Scientist: A phenylalanine sits among small side chains on one helix of our target, a PIN domain-containing protein from Sphingomonadales.

The target sequence is: MIDAQFDSDILIDALNGVEAARGEIRRAGRKSISRVSWTEVMSAADPASVKAVEAFLGCFQVEEIGDAVARRAAALRAERKGLTLADAFVLATAQISGRILVTRNIKVFPASMPGIRVPYTL

The starting minibinder, with two helices, is: QYRFSSRGIRLALEFVYDYLQERRRRRRRRRYDSDDDDYDADEDDEVYDRLYRRTRRLMREFRRRRRRR

The predicted pose of the binder on its target:
């Protein structure tokens, strides 16, 4: 069991019935998401599904953007041209909390990067 | 714009339900002689019990739902 933070693409896959995504979430130890990922997923829900989506996200510890996360995100953006603010917050959240970031976004978070797990492909 | 299918939502609710059932089983095992009654677990237990009841209600709603768009 590995404590993990899940990026929004994994959450969206699970909400669309992708078995591999559900398997990753089930196998994780403690499960977390950044507030950024929470917001992205909630913004994708229609009125008929928003309560169900929120219930699903309720299984995760939501990590807020505090001072430490913000400072780390700023440093990450200074180091990497083209890293969006949203992605910087997601990565910084995982790093500050000491969790593996589980994601499919290999263009931003390649599997070779420390602290990244890419559990399946498209 | 809709990003989630009705089937996907139903499966996600089933996932939540199964997860919460496992948490309840662990809690039941811990109860029989645990002396740690001031632990934050009591607050978390209330949150998850509310989530459990809400999830069950939602599962019934989505099971009988007709699609809307």
């Amino acid at each position: 069991m590995i404590d993990a933070q899940f990026d929004s693409d994994i959450l969206i896959d699970a909400l669309n019935g992708v078995e591999a995504a559900r398997g990753e979430i089930r196998r994780a130890g403690r499960k977390s998401i950044s507030r950024v990922s929470w917001t992205e997923v909630m913004s994708a829900a229609d009125p008929a599904s928003v309560k169900a989506v929120e219930a699903f996200l309720g299984c995760f510890q939501v990590e807020e953007i505090g001072d430490a996360v913000a400072r780390r995100a700023a440093a990450l953006r200074a180091e990497r041209k083209g890293l969006t603010l949203a992605d910087a917050f997601v990565l910084a959240t995982a790093q500050i909390s000491g969790r593996i970031l589980v994601t499919r976004n290999i263009k931003v978070f390649p599997a070779s990067m420390p602290g990244i797990r890419v559990p399946y492909t498209l | 714009q809709y990003r989630f299918s009705s089937r996907g939502i139903r499966l996600a609710l089933e996932f939540v339900y199964d997860y919460l059932q496992e948490r309840r089983r662990r809690r039941r095992r811990r109860r029989y002689d645990s002396d740690d009654d001031d632990y934050d677990a009591d607050e978390d237990d209330e949150v998850y019990d509310r989530l459990y009841r809400r999830t069950r209600r939602l599962m019934r709603e989505f099971r009988r739902r007709r699609r809307r768009r």

Colleague: Every structure and outcome here is computed rather than measured. Each candidate is compared with the parent sequence, the best design so far, which changes only when a candidate improves on it.

Scientist: What do V16Y and Y19F do in the binder's first helix?

Colleague: They are predicted to be very damaging. Binder V16 lies against target F56 and C59, and Y19 also meets C59. The candidate cannot be placed reliably, perhaps because tyrosine crowds the space valine occupies.

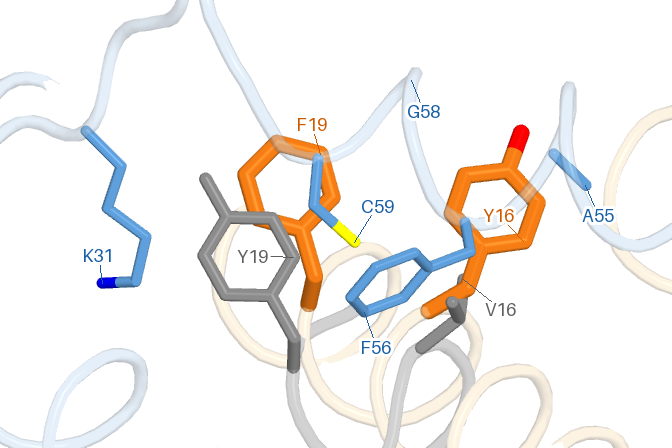
V16Y and Y19F near target F56 and C59, with old side chains gray, new ones orange and target residues blue. Each close-up shows one of several predicted models, with close polar atoms joined by dashes; the text follows the consensus of the predictions, so the two can differ.

Scientist: And Q1N at the binder's tip, with G8S in its first helix?

Colleague: These are predicted to be harmless, without improving on the parent sequence. Serine adds hydrogen bonds to target N16 and the L15 backbone, but binder F15 loses target R26, possibly offsetting them. Position 1 gives up only a faint contact.

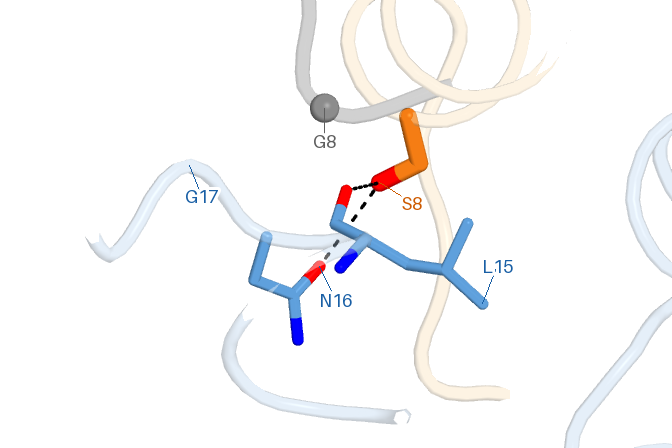
G8S beside target L15, N16 and G17.

Scientist: How about I9F in the first helix, with L51G, L58Q and R65A in the second?

Colleague: This candidate is expected to be a far weaker binder. The original residues meet target S49, A55 and G58, K51, and the A48 backbone. No dependable complex emerges, and no single mutation can be blamed.

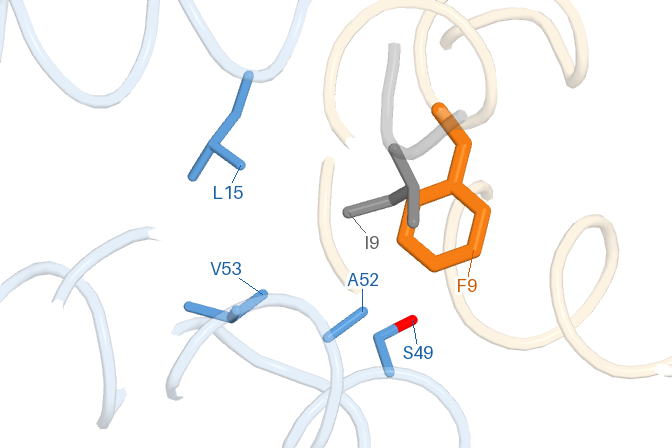
I9F near target S49, A52 and V53.

Scientist: What about S5L in the opening loop and A12V in the first helix?

Colleague: They are predicted to destabilize the complex severely, leaving its arrangement uncertain. Binder S5 only grazes target N16, whereas A12 rests on target F56, where a branched side chain may not fit.

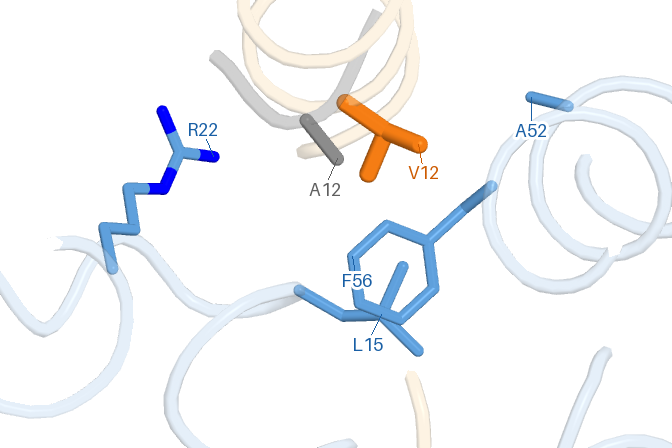
A12V near target L15 and F56.

Scientist: Suppose the opening loop takes Y2G and F4Y.

Colleague: That is predicted to be helpful, and both enter the parent sequence. Binder Y4 keeps phenylalanine's nonpolar surroundings, target I12, L15, A44, A45 and V53, and adds a hydrogen bond to the V41 backbone, presumably through its hydroxyl. Glycine gives up the packing against target D46. Either mutation could contribute.

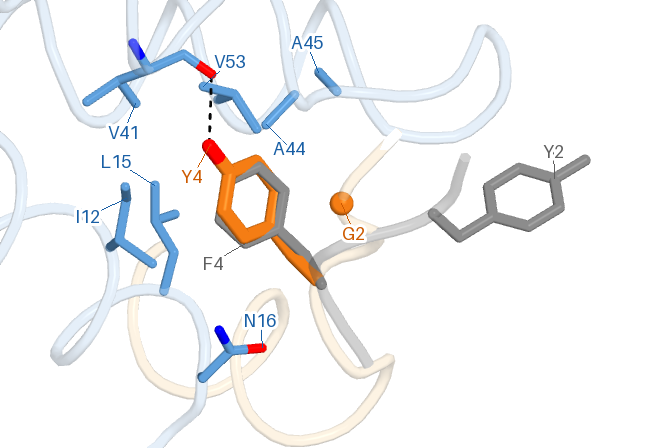
F4Y and Y2G with target I12, L15, V41 and A44.

Scientist: And G2E with Y4F, in the same loop?

Colleague: A much weaker binder is expected. The ring keeps its neighbors but loses the hydrogen bond to target V41, while glutamate merely brushes target A44. That suggests the hydroxyl matters, although a negative charge near target D46 could also hurt.

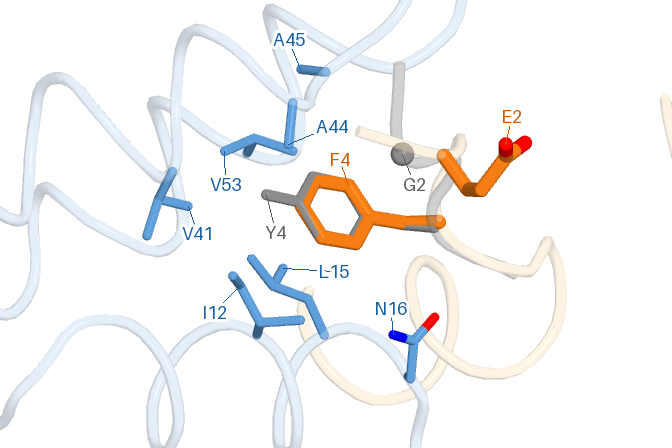
Y4F and G2E with target V41, A44 and A45.

Scientist: What follows from L13F and Y19N in the first helix?

Colleague: The pair is predicted to be very harmful. Binder L13 covers target A52, and Y19 lies along target K31 and C59. Without a trustworthy new pose, extra bulk at 13 and a lost ring at 19 remain possible causes.

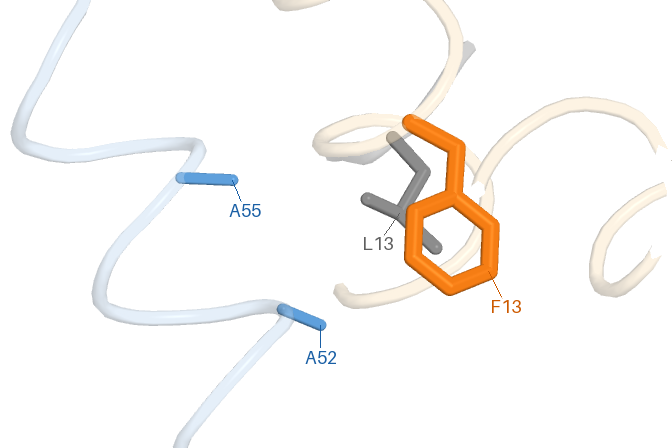
L13F beside target A52 and A55.

Scientist: How do Y4E in the loop and L58F in the second helix fare?

Colleague: They are predicted to be highly damaging, and the binder's placement is unresolved. Glutamate would put a charge in tyrosine's largely nonpolar pocket, which is probably costly. Binder L58's contact with target K51 may suffer too.

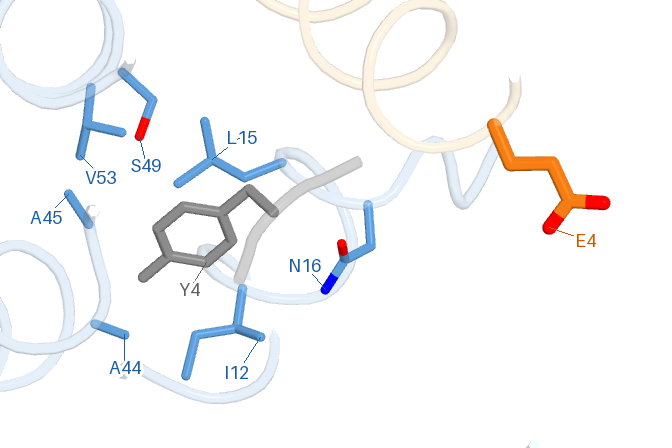
Y4E laid onto the earlier design's pose, near target I12, L15 and V53.

Scientist: Consider I9F, A12F and L13F in the first helix, plus R65L in the second.

Colleague: This is expected to be a much weaker binder, with no convincing pose. Three rings replace smaller groups against target S49, F56 and A52, plausibly overfilling the interface. The arginine that bonds to the target's A48 backbone also goes.

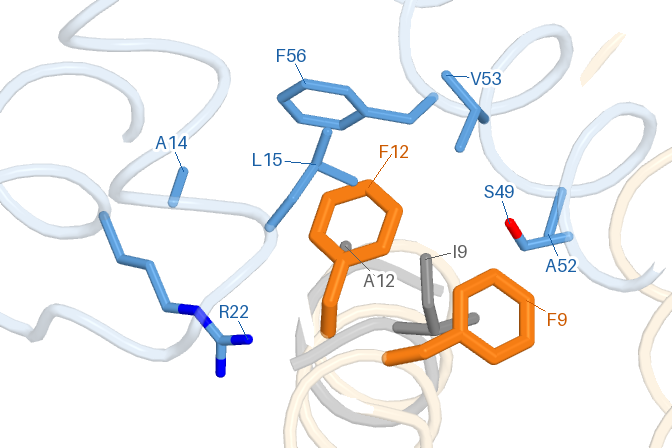
A12F and I9F near target S49, A52 and F56.

Scientist: What of G2Y and R3T in the loop, with L51Q and T55V in the second helix?

Colleague: Together they are predicted to be harmful. Binder Y2 reaches target D46 and T3 bonds to the target's A44 backbone, but Q51 loses leucine's hold on target A55 and G58, and V55 makes no lasting contact. The helix's loss may outweigh the loop's new contacts.

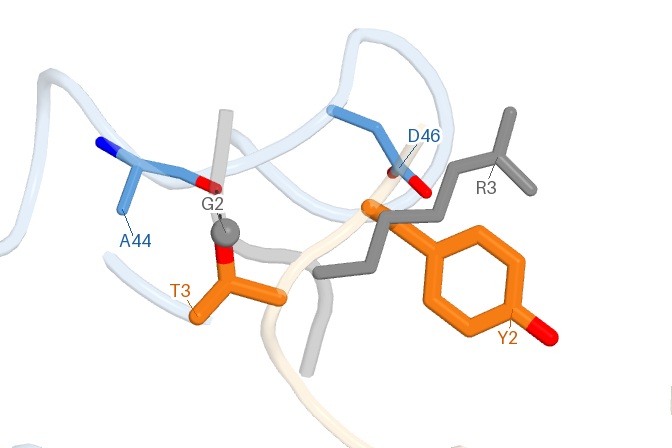
R3T and G2Y beside target A44 and D46.

Scientist: And S5T in the loop, with F62W in the second helix?

Colleague: These are predicted to stabilize the complex and join the parent sequence. Binder T5 keeps the backbone hydrogen bond to target N16. W62 retains target A52 and extends over S49, which binder I9 releases. The broader ring may explain the gain, though it is not tested alone.

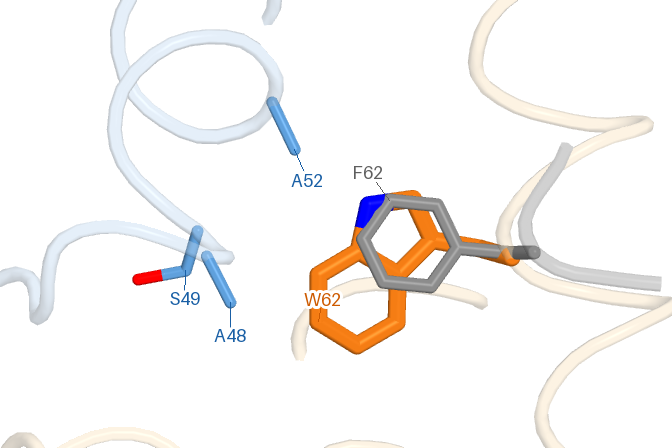
F62W near target A48, S49 and A52.

Scientist: What do Q1S at the tip and D33L in the first helix do?

Colleague: They are predicted to be tolerated, with no real gain, so the parent sequence stays. Position 1 only skims the target either way, and position 33 has no persistent contact.

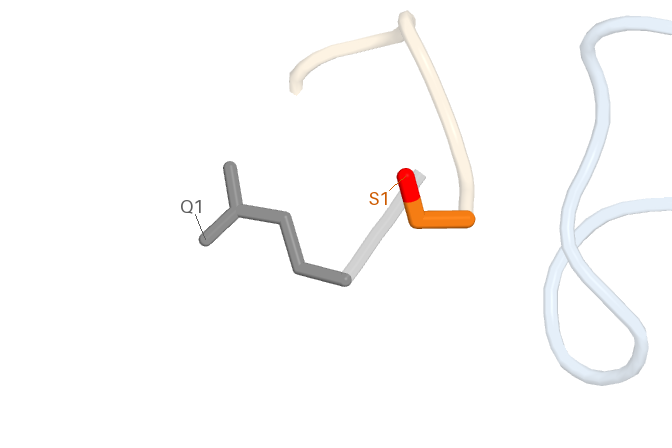
Q1S, with the old binder laid onto the new pose.

Scientist: How about G2W in the loop and L11Q in the first helix?

Colleague: A weaker binder is expected. Tryptophan spreads over target A45, D46 and P47, and binder I9 regains target S49, but glutamine loosens leucine's contact with target R22. Leucine may better suit that arginine's hydrocarbon stem.

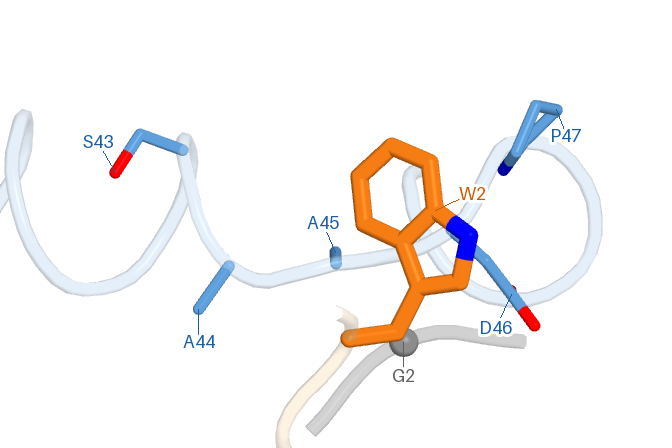
G2W beside target A45, D46 and P47.

Scientist: And F15Y in the first helix, with A41E in the second?

Colleague: The predicted effect is neutral, and neither is kept. Binder Y15 retains target I25 and R26, adds F56 and C59, and hydrogen-bonds to K31, while binder R7 gains a salt bridge to target E19. Binder E41 stays uninvolved, but L51 and W62 lose contacts, perhaps cancelling the gains.

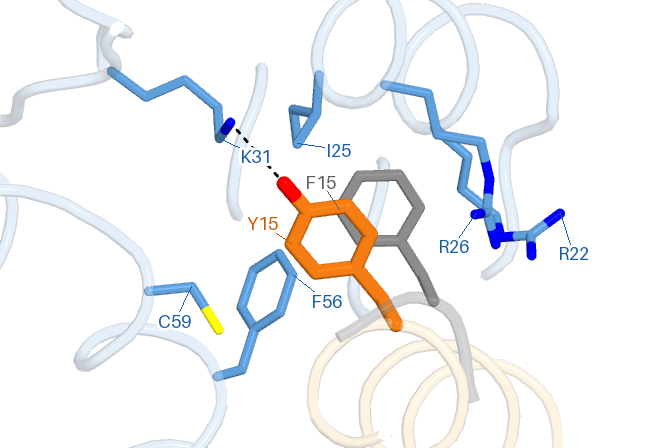
F15Y among target I25, R26, K31, F56 and C59.

Scientist: What about A12E and L58F, one in each helix?

Colleague: They are predicted to destabilize the complex greatly, and no reliable arrangement appears. Glutamate would bring bulk and charge against target F56, where alanine fits, though the ring replacing leucine beside target K51 could share the blame.

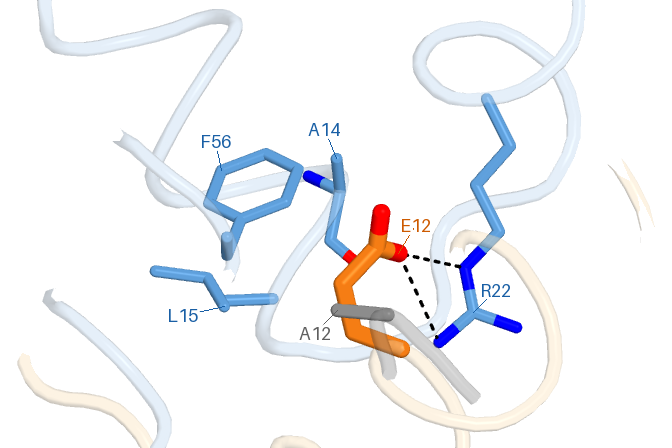
A12E near target L15, R22 and F56.

Scientist: Take F15W and V16A in the first helix, D37S in the connecting loop and V47A in the second helix.

Colleague: The combination is predicted to be advantageous and becomes the parent sequence. Binder W15 keeps target I25 and R26 and adds K31, F56, C59 and F60. A16 recedes from target F56 and C59, possibly making room, and binder L20 now meets C59. Positions 37 and 47 stay off the interface, so the first two mutations are the likelier contributors.

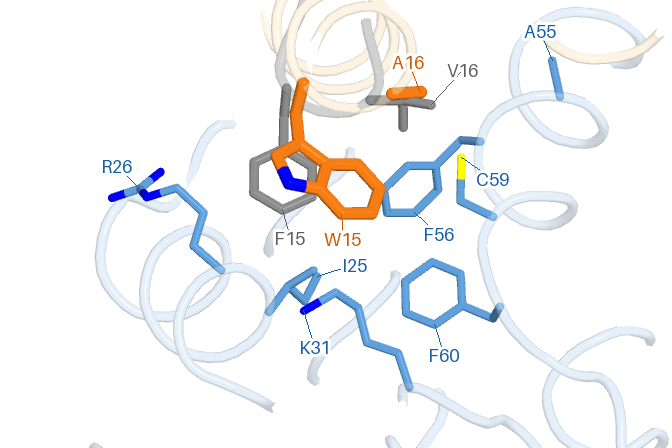
F15W and V16A with target I25, K31, F56, C59 and F60.

Scientist: And G8P in the first helix, with L58E in the second?

Colleague: These are predicted to be severely damaging, with no credible placement. Binder G8 lies close to target residues 14 to 17, where proline might crowd or distort the backbone. Glutamate could pair with target K51, but may sacrifice leucine's packing there.

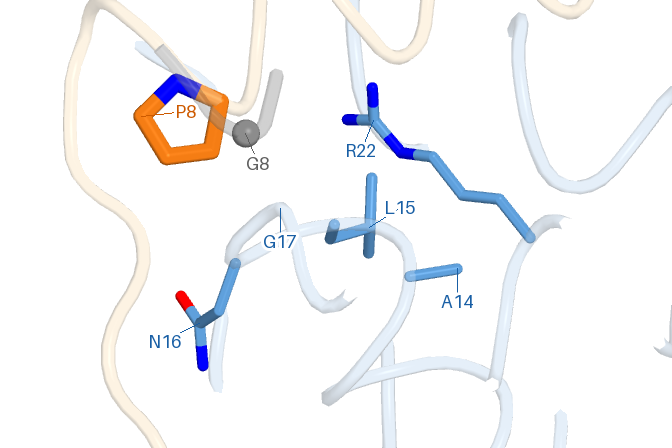
G8P near target A14, L15, N16 and G17.

Scientist: Which design is best overall?

Colleague: It carries Y2G, F4Y, S5T, F15W, V16A, D37S, V47A and F62W. Its interface is confidently modelled, and it is expected to be a far stronger binder than the start.

Its sequence is: QGRYTSRGIRLALEWAYDYLQERRRRRRRRRYDSDDSDYDADEDDEAYDRLYRRTRRLMREWRRRRRRR

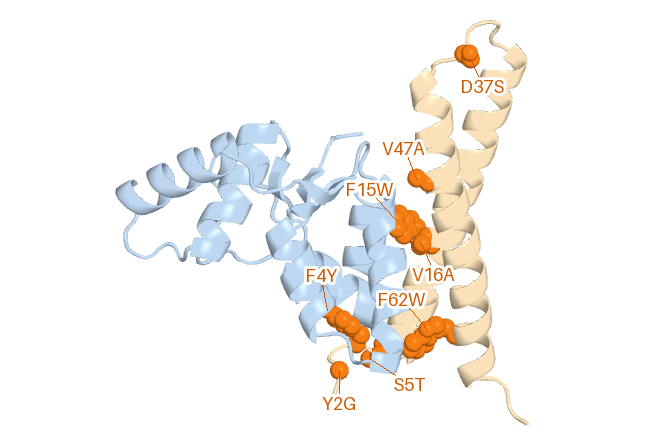
The final complex, with the target pale blue, the binder pale orange and side chains that differ from the start as orange spheres.

Scientist: So what does this target want from a binder?

Colleague: The predictions favor three aromatic anchors: tyrosine at binder position 4, filling a nonpolar pocket and bonding to the target's V41 backbone; tryptophan at 15, reaching from target I25 to F56 and F60; and tryptophan at 62, over target S49 and A52. Leucines at 11, 13, 20, 51 and 58 and tyrosine at 19 add packing, while the backbone at 3 and 5 bonds to target N16.

They also favor small residues at 2, 8, 12 and 16. Because the mutations come in groups, individual preferences are inferences, but the predictions argue against negative charge at 4 or 12, proline at 8, rings at 9, 12, 13 or 16, and trading the leucines for polar side chains.